Engineer: Which surface does this antibody Fv cover on its target, a DUF3828 domain-containing protein from Hafniaceae?

The target is: MIKILLLLTITLLTGCTSSNKNPAEQVANFYHFYLNTPNTFDGSVSLQPYLEKQTFDQLQKIAKEPEPDTLDADYFTQSQDIGSSWSTHIAVSAPTPAIGGITVEVTLGAANDIQQHLILWLVWQDGWKITRVQGDNEQFLYR

The starting Fv is: VH: QVQLQESGPGLVKPSQTLSLTCSFSGFSLSRSDWTVGWIRQPSGKGLEWLAYIRSDGNKQYNPSLKSRLTISKDTSKNQVSLKITSVTAADTAVYFCARLRKGALGYWGQGTLVTVSS VL: DIQMTQSTSSLSASVGDRVTITCRASQRILKSLAWYQQKPGKAVKLLIYYMTKLDSGVPSRFSGSGSGTDYTLTISSLQQEDFATYFCQQNDYEGPTFGQGTKLEIK

The two are predicted to dock like this:
């Protein structure tokens, strides 16, 4: 009796942990954090848990440049401003397979408002991590 | 090195259309990563945003003036333009063009005075 | 939209003084709060972006601070060239809005 209960407990615990590695949920959580946390920008140290290591390191390097030529607008929104509905209206698509990982599509903003459309690239690095953000006017991290 | 220069008529009669042009040097509108705006300042008063245009052609207007404003770009001439229809004395101001950098107006022109008078 | 209020329209100070200029937003600002300097006959100049970050070439005596709805530009030791009008500006929401300006005058 005790051995059977142990096996059922182990199975239930394993099933609960698999949902926290959903890449679309990770991206939604990132944008909720990014757009709702004051004083956060694309060079913030607080982004480290969400970003692939090389991407994070490159954004830190860019943030320390006296006159950065690489990023003219915010990297994660690909925009100079934030729409009034973006912090509350974040839609993330199901993941699509890509070389080295996955992509998801992100729409920021309510349907009746100005919207921003992004493609996010993610890799597995002890969890799903953002490595690239692509908008209509993509900014490149490397020159 | 980036420089912006406003050009305007100086004097405009009431009810006419005011046309303004911003010319750029050290920076090309063929880039895909810019936002340019127009701001005005009546004599002795504060700054009033009029419009933005993005490199992708997306436009934003001050809601209180939107029905009278048209912003446009001409990539081949490296220029951004603003039109204000049906002008009155209240449109008398110094007009600035500016370019965003990191969510702030990092580059400004020197401004051009436009006077609306009979 | 967000209204930006600079309740002090004019402020008198002497060279060497520590000066504080305040700005209040009608709603919380997330990221894009900026400060500008305007001198008569000169172009408007960006001082501070993202609330606290100095623009290139801006002297270190300038600093920005604040969060939520209350923001401050501080000049730690006023210089002769700092007598100007100062504007705050938000750009987090549909179109920017400016404070009405604070003119810093010589005492």
């Amino acid at each position: 009796m005790i051995k059977i209960l142990l096996l059922l407990t182990i199975t239930l615990l394993t099933g609960c942990t698999s949902s926290n590695k959903n890449p679309a949920e990770q991206v939604a959580n990132f944008y909720h954090f990014y757009l709702n946390t004051p004083n956060t920008f694309d060079g913030s140290v607080s982004l480290q848990p969400y970003l692939e290591k090389q991407t994070f390191d490159q954004l830190q390097k860019i943030a320390k440049e006296p006159e950065p030529d690489t990023l003219d607008a915010d990297y994660f929104t690909q925009s100079q401003d934030i729409g009034s509905s973006w912090s509350t209206h974040i839609a993330v698509s199901a993941p699509t397979p890509a070389i080295g990982g996955i992509t998801v599509e992100v729409t920021l903003g309510a349907a009746n408002d100005i919207q921003q459309h992004l493609i996010l690239w993610l890799v597995w690095q002890d969890g799903w991590k953002i490595t690239r953000v692509q908008g209509d006017n993509e900014q490149f991290l490397y020159r | 090195q980036v420089q912006l220069q406003e050009s305007g008529p100086g004097l405009v009669k009431p009810s006419q259309t005011l046309s303004l042009t911003c010319s750029f040097s050290g920076f090309s509108l063929s880039r895909s990563d810019w936002t340019v705006g127009w701001i005005r300042q009546p004599s002795g008063k504060g700054l009033e945003w009029l419009a933005y245009i993005r490199s992708d052609g997306n436009k934003q207007y001050n809601p209180s003036l939107k029905s009278r404003l048209t912003i446009s770009k001409d990539t081949s001439k490296n220029q951004v333009s603003l039109k204000i229809t049906s002008v009155t004395a209240a449109d008398t101001a110094v007009y600035f063009c500016a370019r965003l950098r990191k969510g702030a107006l990092g580059y400004w022109g020197q401004g051009t005075l436009v006077t609306v008078s009979s | 939209d967000i209204q930006m209020t600079q309740s002090t329209s004019s402020l008198s100070a002497s060279v060497g003084d520590r000066v504080t200029i305040t700005c209040r937003a009608s709603q919380r600002i997330l990221k894009s709060l900026a400060w500008y300097q305007q001198k008569p006959g000169k172009a408007v100049k960006l001082l501070i972006y993202y609330m606290t970050k100095l623009d290139s070439g801006v002297p270190s005596r300038f600093s920005g601070s604040g969060s939520g709805t209350d923001y401050t530009l501080t000049i730690s030791s006023l210089q002769q060239e700092d007598f100007a009008t100062y504007f705050c500006q938000q750009n987090d929401y549909e179109g920017p809005t400016f404070g009405q300006g604070t003119k810093l005058e010589i005492k």

Analyst: Mostly loops, where acidic D42, D72 and D74 accompany hydrophobic F41 and I82. Antibody residues are marked heavy or light and numbered sequentially along each chain; the others are the target's. All structures and binding outcomes here are computed predictions, not measurements.

Engineer: My colleague thinks heavy R31Y binds more poorly than the start. Is that true?

Analyst: No, predicted binding is comparable, so the start remains our baseline. This CDR-H1 position trades a salt bridge with D72 for a glancing touch on N137. A new bridge from heavy R54 to D81 may compensate.

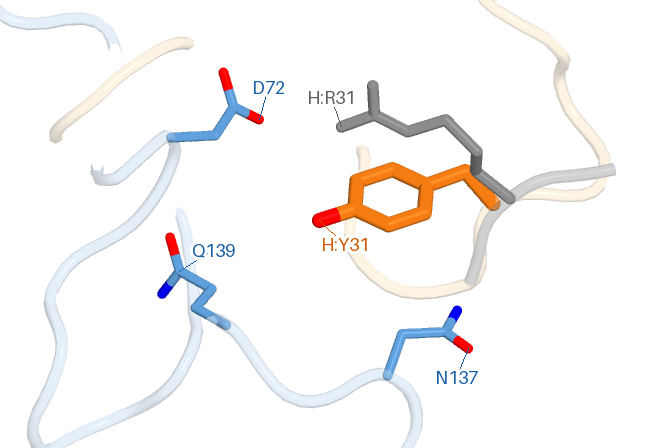
Heavy R31Y with D72, N137 and Q139, showing the old side chain in gray, the new in orange and target residues in blue. Throughout, dashed lines are the polar contacts of just the one model drawn; a bond that most other predictions lack is treated as absent in the text.

Engineer: Can light Y93K be regarded as beneficial?

Analyst: No, it is predicted to be inconsequential. This CDR-L3 residue loses its backbone hydrogen bond with I82, apparently at little cost.

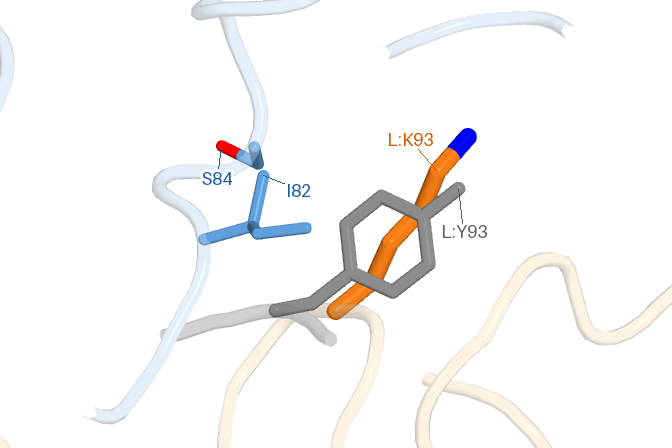
Light Y93K with target I82 and S84.

Engineer: Does heavy S32D push affinity up or down?

Analyst: Neither, in the predictions. Serine in CDR-H1 rests against N137, whereas aspartate only grazes it. Heavy R31 loses its salt bridge while heavy R54 gains one, so the changes may cancel.

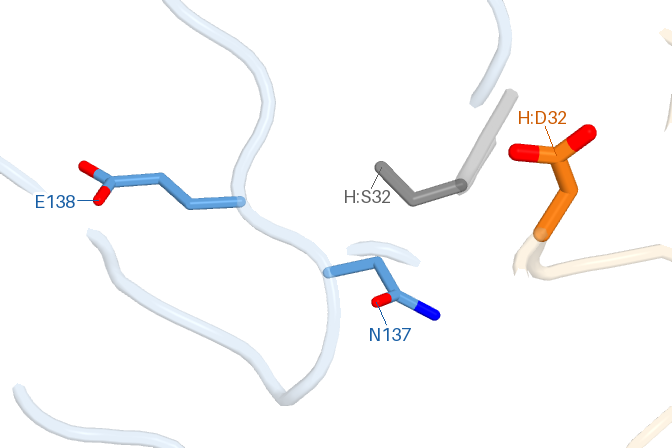
Heavy S32D with target N137 and E138.

Engineer: Can I order light Y50F without worrying about losing binding?

Analyst: No, binding is expected to drop. Either ring in CDR-L2 lies against F41, so that contact doesn't explain it. The missing hydroxyl may matter, as may a lost hydrogen bond from the heavy G103 backbone to Q80, though neutral mutants lose that too.

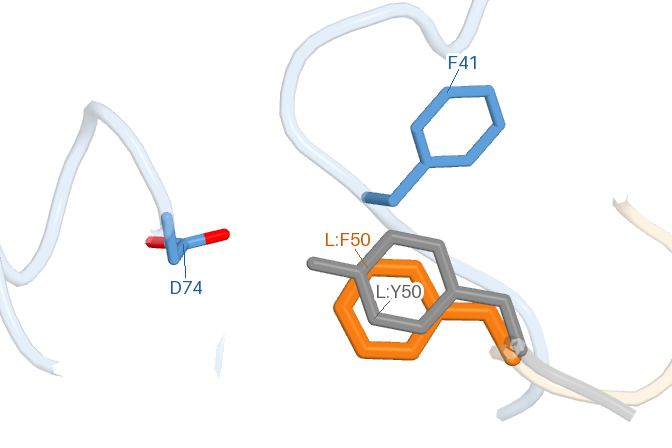
Light Y50F with target F41 and D74.

Engineer: Would light K31T hurt the antibody's grip?

Analyst: Yes, modelled binding weakens. This CDR-L1 lysine hydrogen-bonds to the backbones of Y34 and T40 and leans on both residues and I82. Threonine merely brushes T37, N39 and T40, probably lacking the reach.

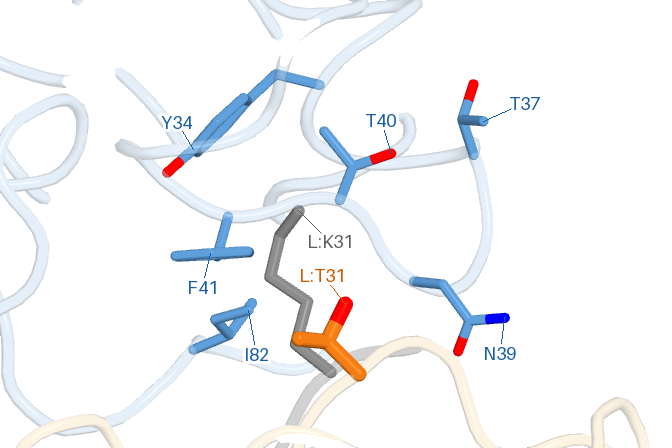
Light K31T with target Y34, T37, N39, T40 and I82.

Engineer: My colleague expects light N91D to bind more poorly than the baseline. Do you agree?

Analyst: Yes, that is the prediction. Asparagine in CDR-L3 skims Q80, D81 and I82, while aspartate holds no lasting contact. A negative charge near D81 is plausibly unwelcome.

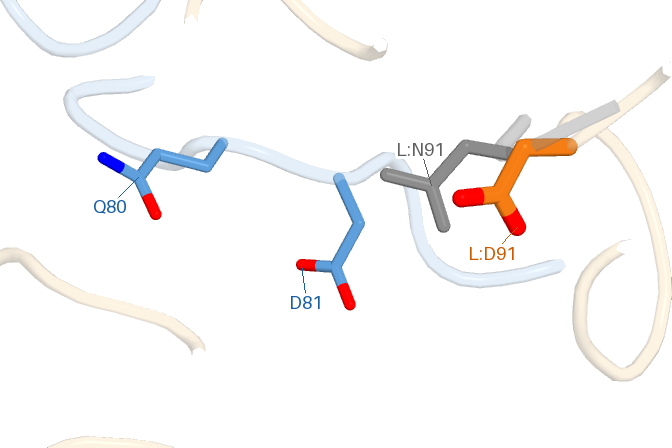
Light N91D with target Q80 and D81.

Engineer: Is heavy K102R beneficial for engaging the target?

Analyst: Yes, predicted binding improves, and this mutant becomes the baseline. In CDR-H3, arginine keeps lysine's salt bridge with D42, its packing against L71 and its backbone bonds to D72 and Q80. It adds packing against D72 and a hydrogen bond to the A73 backbone. Its broad guanidinium group, with more hydrogen-bond donors, seems to suit this acidic patch. Light K31 also exchanges its bonds to Y34 and T40 for a salt bridge with D74.

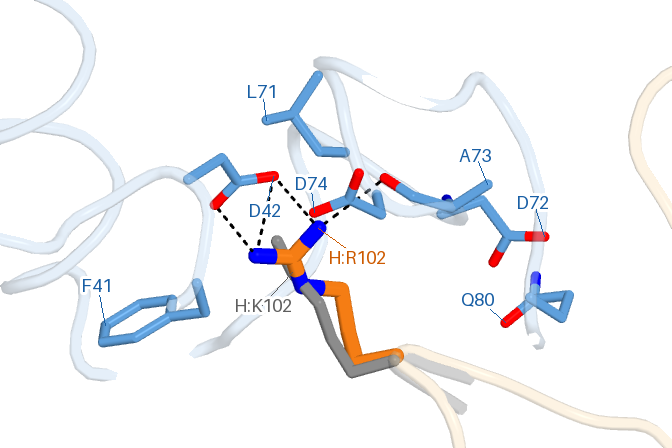
Heavy K102R with target D42, L71, D72, A73, D74 and Q80.

Engineer: Which way does heavy L100Q move affinity?

Analyst: Up, by prediction, so it joins the baseline. Both side chains sit against Q80 from CDR-H3, and light E94 newly meets I114 while nearing the like-charged D113. An amide may suit the polar Q80 better than leucine does, but the contacts don't settle it.

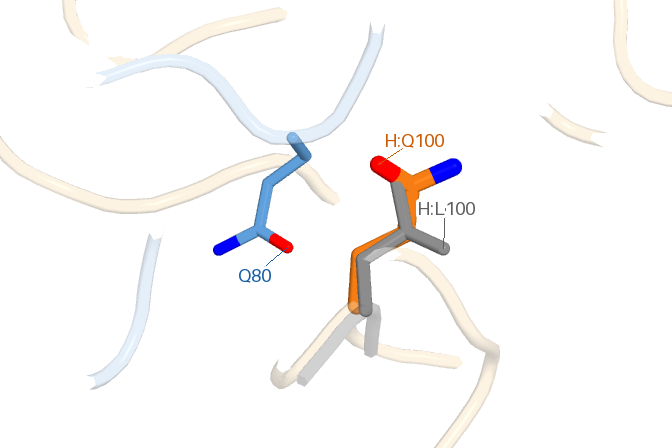
Heavy L100Q with target Q80.

Engineer: Is light L30I safe to order?

Analyst: No, expected binding falls. Leucine in CDR-L1 nestles against L35, N36 and T37. Isoleucine keeps the backbone bond with N39 but shifts its packing to T37 and P38. Branching nearer the backbone may fit this stretch less well.

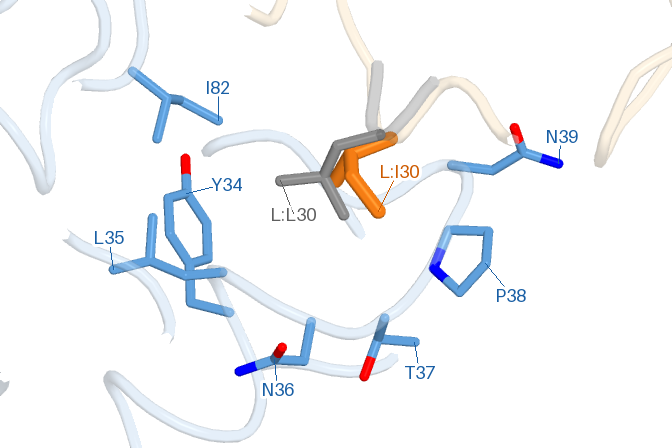
Light L30I with target L35, N36, T37, P38 and N39.

Engineer: Would light M51I loosen the grip?

Analyst: No, it is predicted to tighten it, and the substitution is carried forward. Both residues press against N39 from CDR-L2, and the backbone of framework light G66 now hydrogen-bonds to N39 too. The stiffer isoleucine may help seat that asparagine.

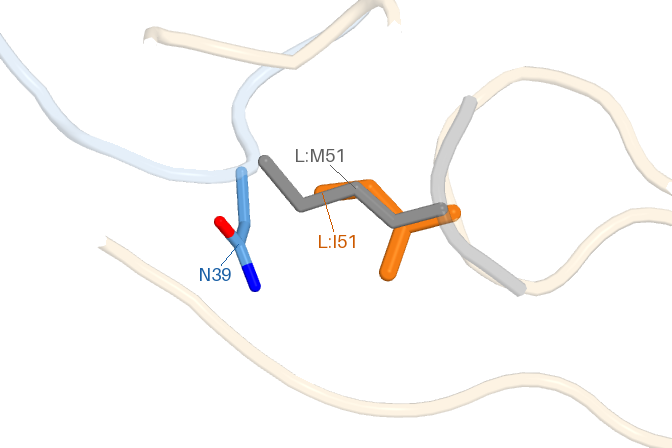
Light M51I with target N39.

Engineer: Does light D92E bind more poorly, as my colleague suspects?

Analyst: Yes, the predictions side with your colleague. Aspartate in CDR-L3 lies against I82 and shares a backbone hydrogen bond with it, whereas glutamate hardly meets it. Light L30 and light Y93 lose their packing there too. With charge unchanged, the extra length is the likely problem.

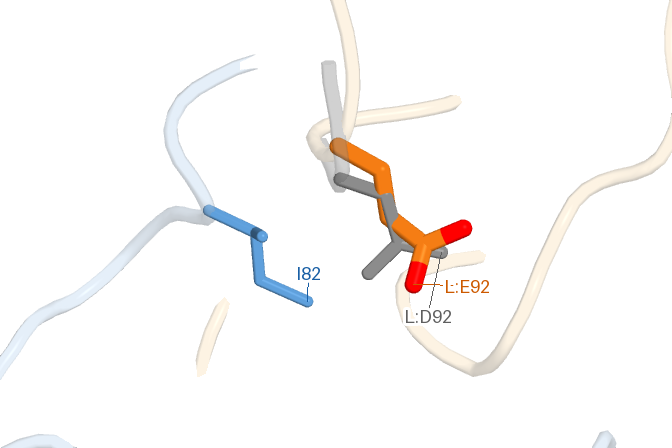
Light D92E with target I82.

Engineer: Can heavy R99N be counted as helpful?

Analyst: No, it is predicted to be severely detrimental. This CDR-H3 arginine forms a salt bridge with D72, while the short, neutral asparagine finds no stable partner. Hydrogen bonds from heavy S32 to the N137 backbone and heavy Y52 to D81 also go, suggesting that the arginine steadies a wider area.

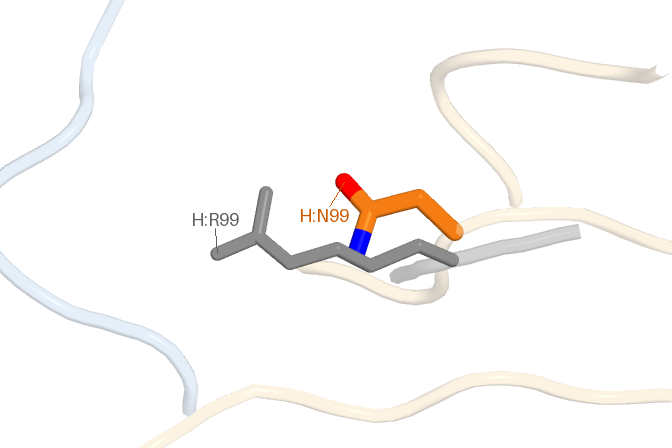
Heavy R99N, with no target residue near enough to be drawn.

Engineer: What is your view of light I51T: affinity up or down?

Analyst: Sharply down, as modelled. Threonine keeps isoleucine's contact with N39 and even adds a hydrogen bond to it, so the contacts don't explain the drop. Since methionine and isoleucine both fare better, the position probably needs nonpolar bulk.

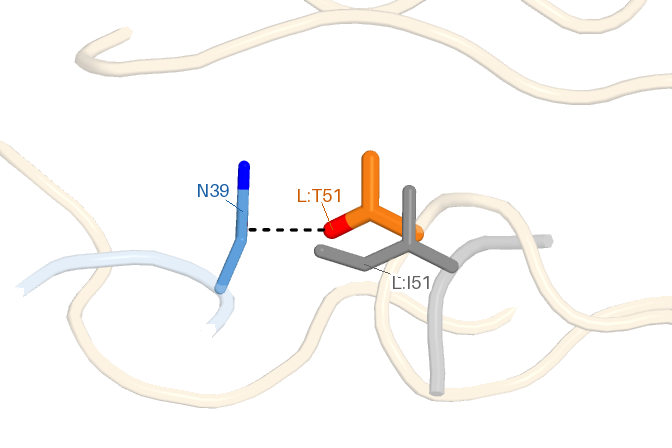
Light I51T with target N39.

Engineer: Could I order heavy R99Q and keep the binding?

Analyst: No, predicted binding drops, though less than with asparagine. The D72 salt bridge and the same two hydrogen bonds disappear. Glutamine's length may soften the loss, but it supplies no charge.

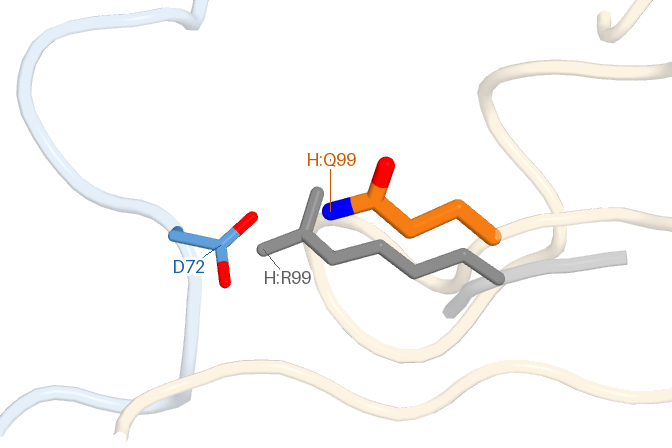
Heavy R99Q with target D72.

Engineer: Would heavy S32R weaken the hold on the target?

Analyst: No, binding is expected to hold steady, and the baseline stays. Serine by now hydrogen-bonds to both the side chain and backbone of N137; arginine rests against D136 instead. With aspartate also tolerated earlier, this position looks permissive.

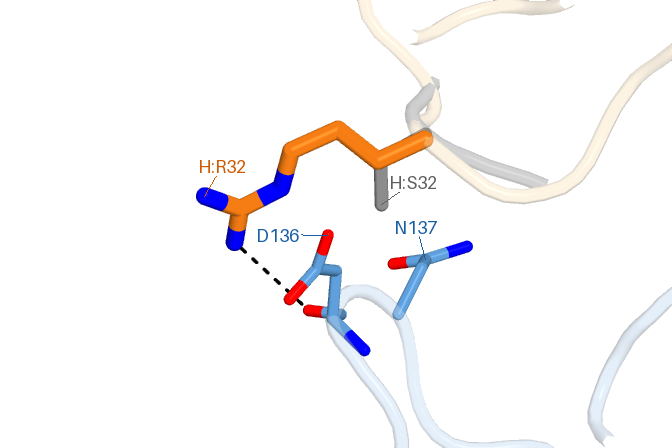
Heavy S32R with target D136 and N137.

Engineer: My colleague believes light L30T binds less well than the baseline. Is that so?

Analyst: Yes, far less well in the predictions. The backbone bond with N39 survives, but leucine's packing against L35, N36, T37 and I82 is gone. Threonine branches early like isoleucine and is also smaller and polar, which may explain the larger loss.

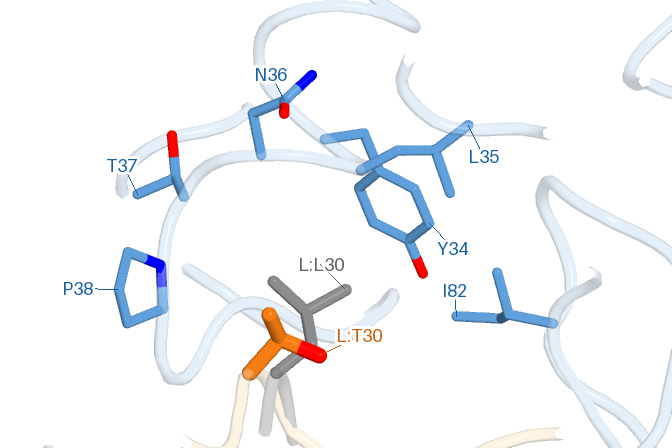
Light L30T with target L35, N36, T37 and I82.

Engineer: Which design comes out best overall?

Analyst: The one combining heavy K102R, heavy L100Q and light M51I. It is predicted to bind far better than the start, with a confidently modelled interface.

Its sequence is: VH: QVQLQESGPGLVKPSQTLSLTCSFSGFSLSRSDWTVGWIRQPSGKGLEWLAYIRSDGNKQYNPSLKSRLTISKDTSKNQVSLKITSVTAADTAVYFCARQRRGALGYWGQGTLVTVSS VL: DIQMTQSTSSLSASVGDRVTITCRASQRILKSLAWYQQKPGKAVKLLIYYITKLDSGVPSRFSGSGSGTDYTLTISSLQQEDFATYFCQQNDYEGPTFGQGTKLEIK

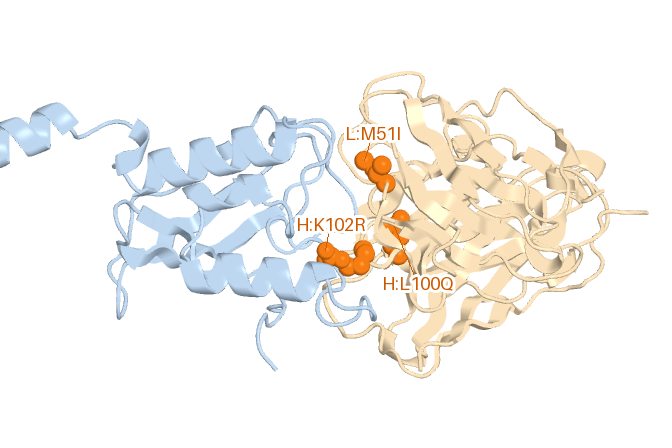
The final complex, with the target in pale blue, the antibody in pale orange and the side chains that differ from the start as orange spheres.

Engineer: So what does this target want from a binder?

Analyst: The predictions favor long, positive side chains facing its acidic loops: heavy R99 at D72, heavy R102 at D42 and light K31 at D74. They favor nonpolar packing from light L30 along L35 to T37 and from light I51 at N39. They also prefer tyrosine at light 50 against F41, glutamine at heavy 100 against Q80 and the short light D92 against I82.

Heavy 31, heavy 32 and light 93 tolerate the substitutions tried. The changes predicted to cost binding are neutral amides at heavy 99, threonine at light 30, 31 or 51, isoleucine at light 30, phenylalanine at light 50, an acid at light 91 and a longer acid at light 92.